Student: The target is a DUF2188 domain-containing protein from Rhodanobacteraceae: MQRTILYVPFNASAHGQWTLRRNADLVGQFPTRDDAMRHALALITSIQNLPGHEVAIKVEEEDGVWRLA

The starting nanobody, numbered sequentially along its chain, is: QVQLQESGGGLVQAGGSLRLSCAASGNVSNIEIMGWYRQAPGKEREFVAGISRSGTTYYADSVKGRFTISRDNAKNTVYLQMNSLKPEDTAVYYCAVFERIGSGVVFRLKYWGQGTQVTVSS

A model of the two together, with the target as the first chain:
Amino acid sequence: MQRTILYVPFNASAHGQWTLRRNADLVGQFPTRDDAMRHALALITSIQNLPGHEVAIKVEEEDGVWRLA
Amino acid sequence: QVQLQESGGGLVQAGGSLRLSCAASGNVSNIEIMGWYRQAPGKEREFVAGISRSGTTYYADSVKGRFTISRDNAKNTVYLQMNSLKPEDTAVYYCAVFERIGSGVVFRLKYWGQGTQVTVSS
């Protein structure tokens, strides 16, 4: 069973980019968390359709607590 | 378990409008994100729009500005207002629900509706 986690880390920097990671791999960088989330939502079904794959989205909140969206 | 009931699909001319609805019932207390995906013949299912419990909206680039997603939390119902429809919007539209799983904040796309056909004629 393959597991894929789409991570959206919290971006505390005023000048930084919000990122989306597929497990350890950088998928993209975005100007807002909403853009990163949109991209994650767009990817999730293509990953779920792969045989034996599970996928979830984890979102880091400002307080350092990770939540799956 | 969560049951999803879609409605509002149909045949419409290009430039027209349709409004889709999807009502969730059953064990709805853990629903976090509701949204819409679509699948045209011979293509993979693709994201259209989503809305969180707090009201944050997400749109695919292809529909931004034309489609509006909204949600009535009291009725556990999501709506998709589709304006300025184009033939390329023709697809089966599926309601989708991300459910919070367990004691932590774990959201998984777990429930799909049966789909409602939207056909846009030129």

Tutor: All structures and binding effects here are computed predictions, not experimental measurements.

Student: What comes of changing the binder's phenylalanine 107 to valine?

Tutor: Predicted binding is about the same, so the starting sequence remains the working design. In CDR3, Phe107 rests against the target's Leu68. Val107 keeps that contact, reaches Ile57 and forms a backbone hydrogen bond with it, yet the additions bring no clear benefit.

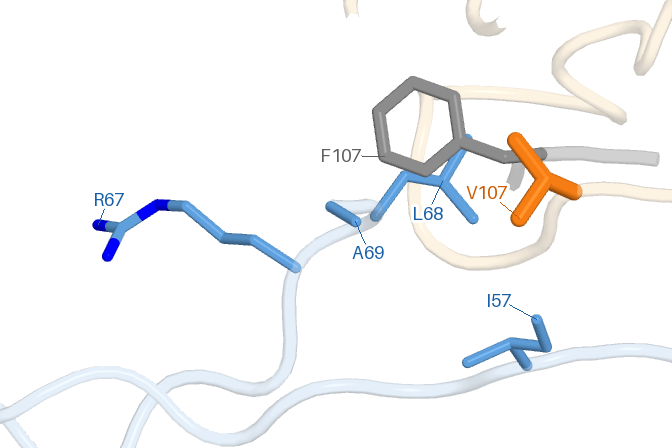
Phenylalanine 107 to valine, with the old side chain gray, the new one orange and target residues Ile57, Arg67, Leu68 and Ala69 blue. Here and below, any dashes link polar atoms that lie close in one sampled model; the description keeps to bonds found in a majority of the models.

Student: How about tyrosine 58 to phenylalanine, tyrosine 59 to asparagine and leucine 109 to valine?

Tutor: The modelled interaction hardly changes, and none is kept. In CDR2, Phe58 still covers Asp34, Met37 and Leu41 on the target's helix but loses Arg38, which binder residue 59 only grazes either way. In CDR3, Val109 still touches the target's Gln48 but gives up the backbone hydrogen bond to it and the contact with Ile44.

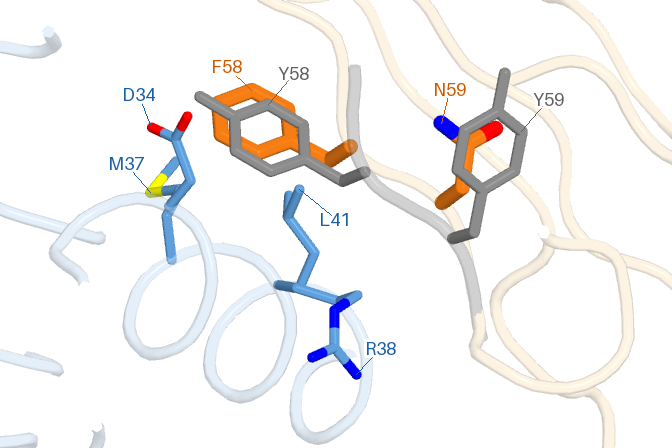
Tyrosine 58 to phenylalanine and tyrosine 59 to asparagine, beside target Asp34, Met37, Arg38 and Leu41.

Student: And phenylalanine 98 to threonine with leucine 109 to aspartate?

Tutor: That pair is predicted to diminish binding and is dropped. Phe98 in CDR3 lies against the target's Leu41 and Ile44, and Leu109 shares Ile44. The variant has no reliable placement, plausibly because small polar or charged side chains cover this greasy patch poorly.

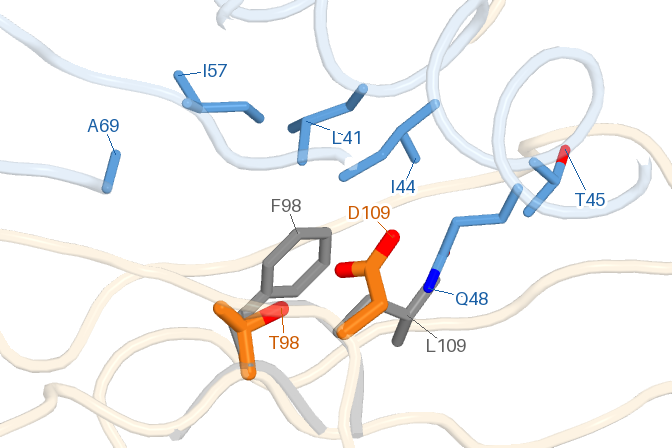
Phenylalanine 98 to threonine and leucine 109 to aspartate, overlaid on the earlier pose near target Leu41, Ile44 and Gln48.

Student: What about tyrosine 59 to glutamate, valine 105 to arginine and phenylalanine 107 to leucine?

Tutor: The modelled interaction gets much stronger, and this becomes the working design. Val105 touches only the target's Arg67. Arg105 in CDR3 adds a salt bridge to Glu61 and a backbone hydrogen bond with Val59, despite sitting near Arg67's like charge. Leu107 trades the target's Leu68 for a backbone bond with Ile57, the binder's Val106 gains Ala69, and Glu59 just brushes Arg38. Pairing CDR3 with the target's strand may explain the gain, though no replacement earns sole credit.

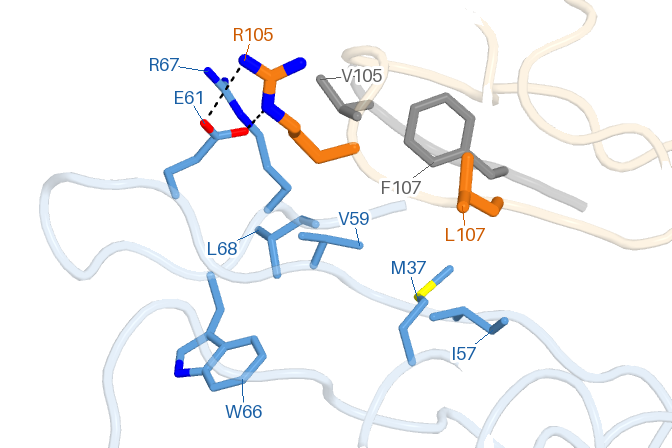
Valine 105 to arginine and phenylalanine 107 to leucine, near target Ile57, Val59, Glu61 and Arg67.

Student: Suppose we take glutamate 59 to tyrosine and serine 103 to arginine?

Tutor: Predicted binding stays level, so neither is adopted. Either residue at 59 scarcely meets the target's Arg38. Ser103 in CDR3 skims the target's Arg67 and Leu68, while Arg103 finds no lasting partner. This suggests Glu59 contributes little to the previous gain.

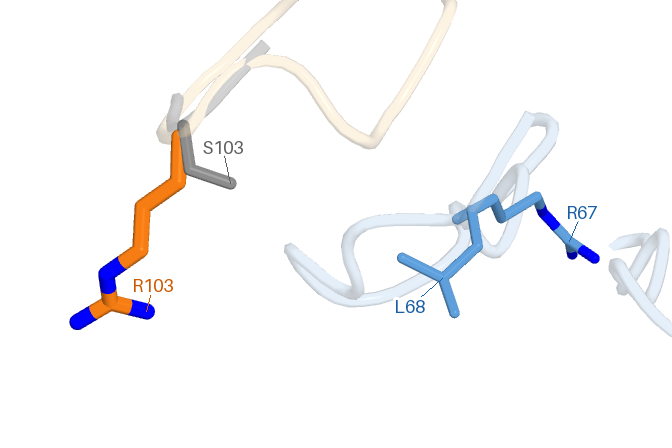
Serine 103 to arginine, beside target Arg67 and Leu68.

Student: How do threonine 56 to histidine, tyrosine 58 to threonine and leucine 109 to methionine fare?

Tutor: They are expected to hurt badly and are discarded. Thr56 in CDR2 only grazes the target's Asp34, but Tyr58 and Leu109 both sit firmly on the helical surface. Disturbing both may explain why no dependable pose emerges.

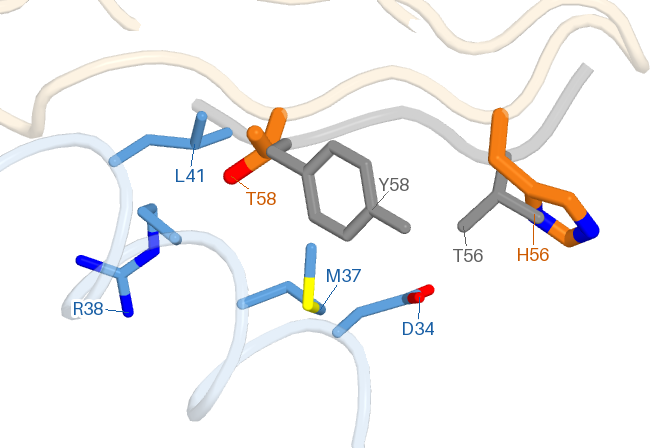
Threonine 56 to histidine and tyrosine 58 to threonine, near target Asp34, Met37, Arg38 and Leu41.

Student: What does tyrosine 58 to aspartate do alone?

Tutor: The variant is predicted to bind far worse, with no convincing pose, so Tyr58 stays. Its ring spans the target's Asp34, Met37, Arg38 and Leu41. Aspartate probably cannot cover the nonpolar Met37 and Leu41, and it may also repel Asp34.

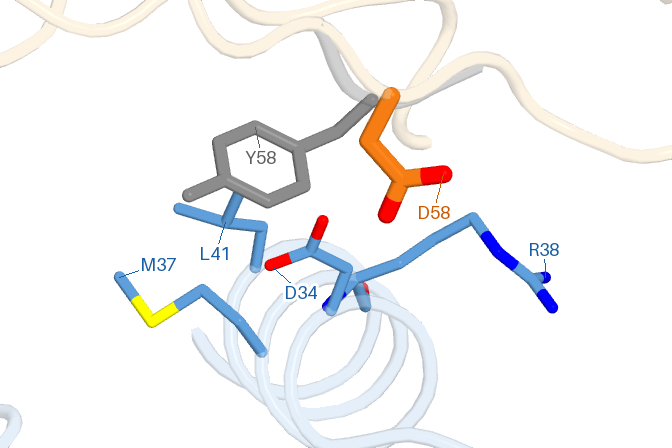
Tyrosine 58 to aspartate, overlaid on the earlier pose with target Asp34, Met37, Arg38 and Leu41.

Student: And tyrosine 58 to asparagine?

Tutor: Predicted binding is again much weaker, the pose is uncertain, and Tyr58 remains. Asparagine is about the size of aspartate but neutral, so charge is unlikely to be the whole problem. Losing the ring's broad nonpolar face fits both results.

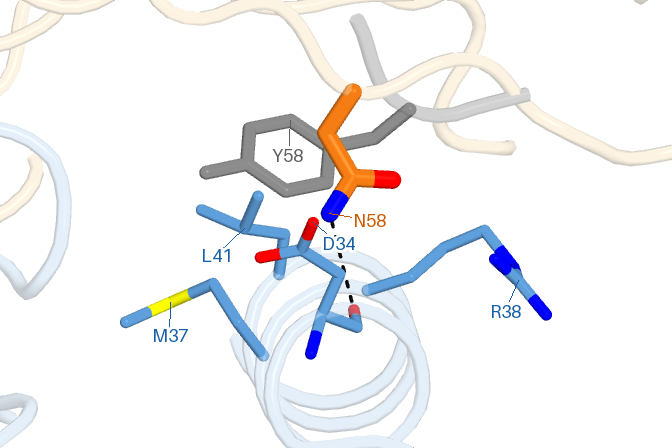
Tyrosine 58 to asparagine, facing target Asp34, Met37, Arg38 and Leu41.

Student: What happens with valine 106 to leucine and leucine 109 to glutamate?

Tutor: The modelled interaction gets far weaker, and both are set aside. Val106 contacts the target's Lys58 and Ala69, while Leu109 lies on Ile44 and Gln48. Placing a charge beside Ile44 could be costly, but without a trustworthy pose the two effects cannot be separated.

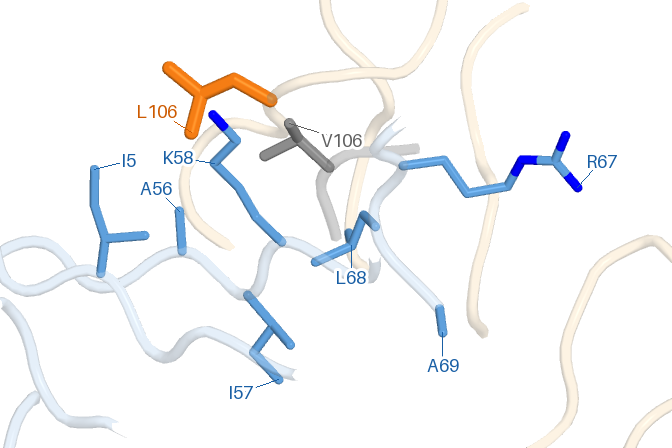
Valine 106 to leucine, near target Ile5, Ala56, Lys58 and Ala69.

Student: Next are isoleucine 33 to arginine, tyrosine 58 to tryptophan and arginine 105 to asparagine.

Tutor: These are predicted to diminish binding sharply, so none is kept. No settled pose emerges. Ile33 in CDR1 borders the target's Met37 and Leu41, an awkward place for a charge. Trp58 may be too bulky for the same patch, and Asn105 cannot make a salt bridge to the target's Glu61. Any of these could matter.

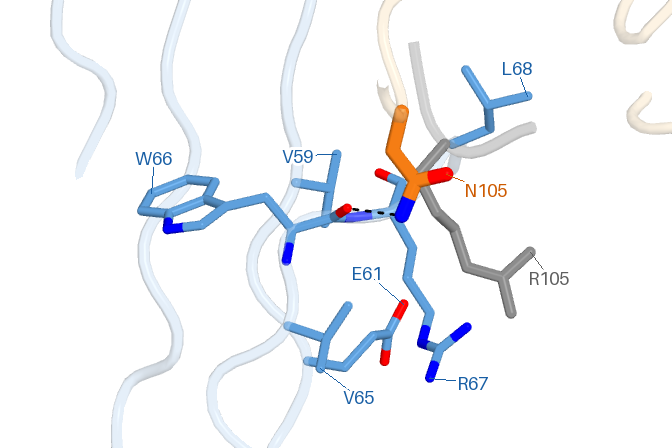
Arginine 105 to asparagine, near target Val59, Glu61 and Arg67.

Student: What about valine 106 to phenylalanine?

Tutor: It is predicted to boost binding and joins the working design. Where valine meets the target's Lys58 and Ala69, the ring keeps Lys58 and reaches Ile5 and Ala56 instead. The gain belongs to this replacement alone, probably because a larger nonpolar surface covers more of the target's strands.

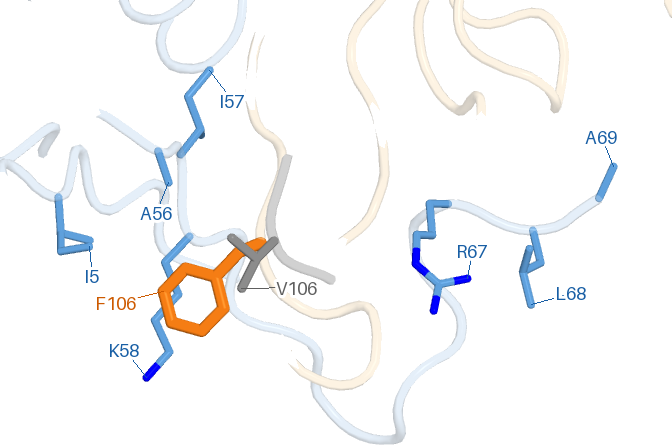
Valine 106 to phenylalanine, near target Ile5, Ala56, Lys58 and Ala69.

Student: And threonine 56 to leucine, phenylalanine 98 to leucine and arginine 108 to glutamate?

Tutor: This combination is predicted to bind worse and is left behind. Leu56 makes no stable contact. Leu98 keeps the target's Leu41 but loses Ile44, and Leu109 stops packing against Gln48. In CDR3, Arg108's salt bridge to the target's Glu54 gives way to one between Glu108 and the target's Arg3. Although contacts appear elsewhere, thinner coverage of the helix may outweigh them.

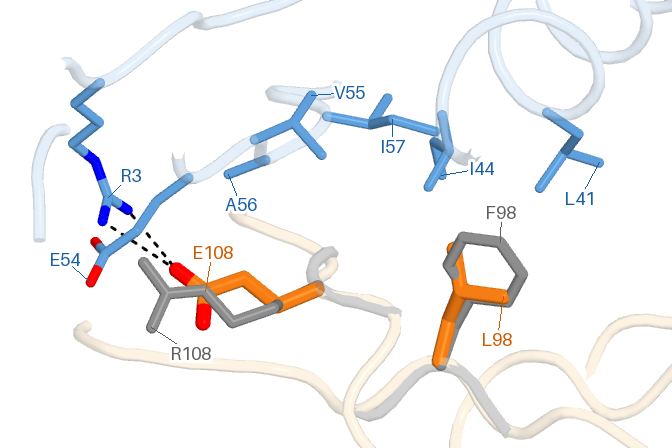
Phenylalanine 98 to leucine and arginine 108 to glutamate, near target Arg3, Leu41, Ile44 and Glu54.

Student: How about tyrosine 58 to leucine, phenylalanine 106 to leucine and leucine 107 to isoleucine?

Tutor: Predicted binding is weaker, so the working design stands. Leu58 exchanges the target's Leu41 for Trp66, Leu106 loses Ile5, and Ile107 preserves the backbone bond with Ile57. The binder's Glu59 gains a hydrogen bond to Arg38, but the two lost rings may matter more. Since a pose survives with Leu106, Glu109 looks the likelier cause of the earlier loss with that pair.

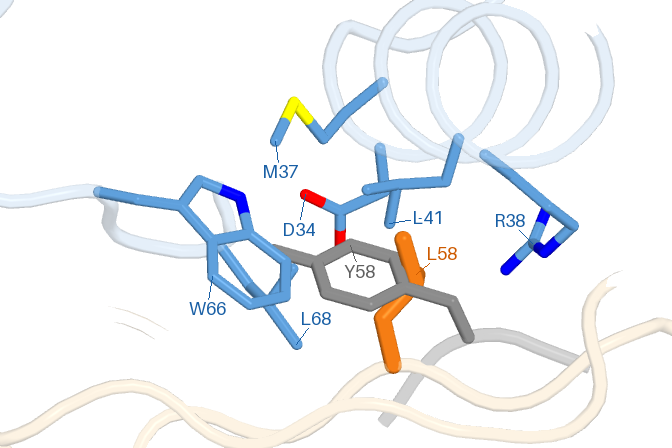
Tyrosine 58 to leucine, near target Met37, Arg38, Leu41 and Trp66.

Student: What follows from isoleucine 33 to lysine and arginine 53 to asparagine?

Tutor: They are expected to hurt greatly and are not retained. Arg53 in CDR2 has no persistent contact, and Ile33 only skims the target's Met37 and Leu41, so lost contacts hardly explain why the pose becomes unreliable. As with Arg33, a charge beside that nonpolar patch may be responsible.

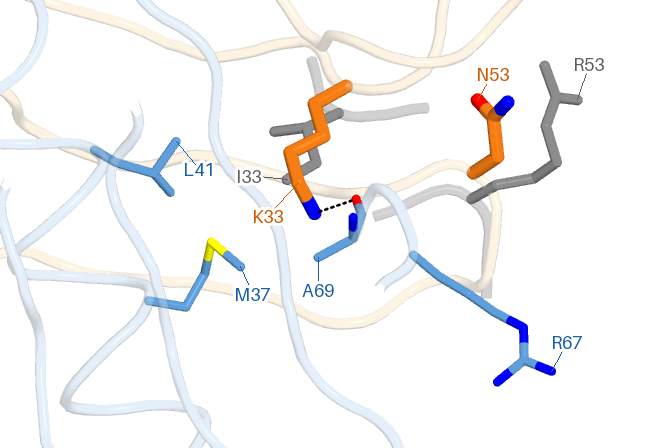
Isoleucine 33 to lysine and arginine 53 to asparagine, with target Met37, Leu41, Arg67 and Ala69.

Student: And glycine 104 to alanine, leucine 107 to proline and leucine 109 to isoleucine?

Tutor: The variant is predicted to bind much worse, lacks a credible pose and is dropped. Proline has no backbone amide hydrogen, so it could disrupt Leu107's pairing with the target's Ile57. Replacing Gly104, which grazes the target's Arg67, may also strain CDR3, and Ile109 may fit differently against Ile44 and Gln48.

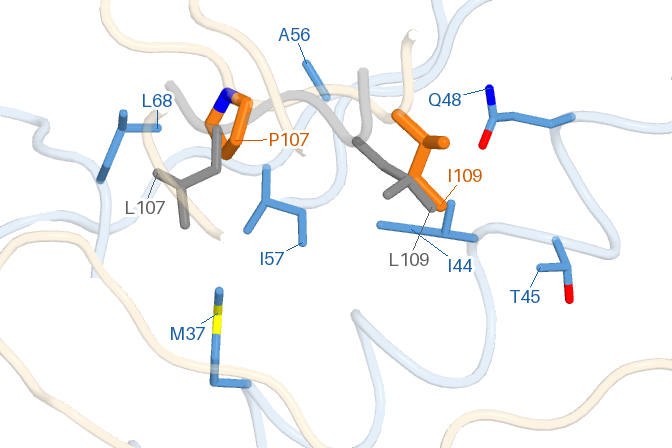
Leucine 107 to proline and leucine 109 to isoleucine, near target Ile44, Gln48 and Ile57.

Student: What about glutamate 32 to aspartate with serine 103 to proline?

Tutor: The modelled interaction gets stronger, and both enter the working design. Glu32 in CDR1 brushes the target's Leu68, whereas neither new residue holds a contact. Arg105 now rests against the target's Val59, and Phe106 loses Ala56. These shifts do not clearly explain the gain, though proline might steady CDR3.

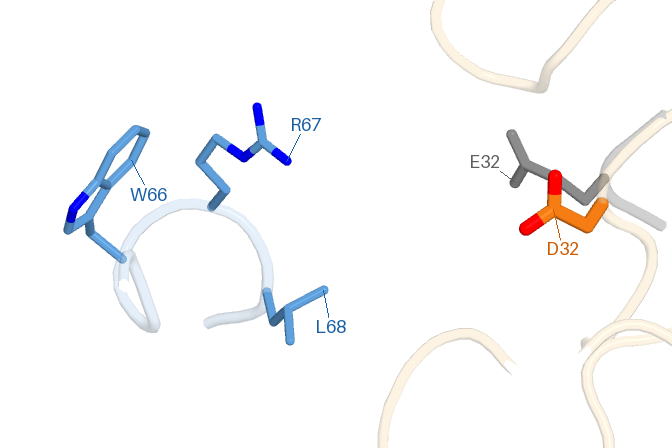
Glutamate 32 to aspartate, near target Trp66, Arg67 and Leu68.

Student: Which design comes out best overall?

Tutor: That one, with predicted binding far stronger than at the start. It carries Asp32, Glu59, Pro103, Arg105, Phe106 and Leu107: QVQLQESGGGLVQAGGSLRLSCAASGNVSNIDIMGWYRQAPGKEREFVAGISRSGTTYEADSVKGRFTISRDNAKNTVYLQMNSLKPEDTAVYYCAVFERIGPGRFLRLKYWGQGTQVTVSS

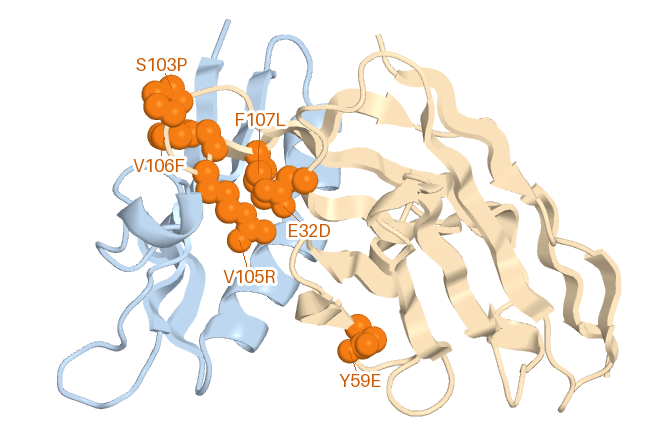
The final complex, with the target pale blue, the binder pale orange and side chains that differ from the start as orange spheres.

Student: So what does this target want from a binder?

Tutor: The predictions favor nonpolar cover over its helix from Met37 to Gln48: tyrosine or perhaps phenylalanine at binder position 58, phenylalanine at 98, isoleucine at 33 and leucine at 109, where valine seems tolerated. The untested framework residues Tyr37, Phe47 and Trp112 also contact that helix, and the binder's Asp61 forms a salt bridge with Arg38.

On the target's strands, they favor backbone bonds from Arg105 to Val59 and from an aliphatic residue at 107 to Ile57, with Phe106 against Ile5 and Lys58. Arg105 still touches the target's Glu61, though the salt bridge is not evident in the final model.

They argue most clearly against small polar residues at 58. Charges at 33 or 109 and proline at 107 also look best avoided, although those appear only alongside other replacements.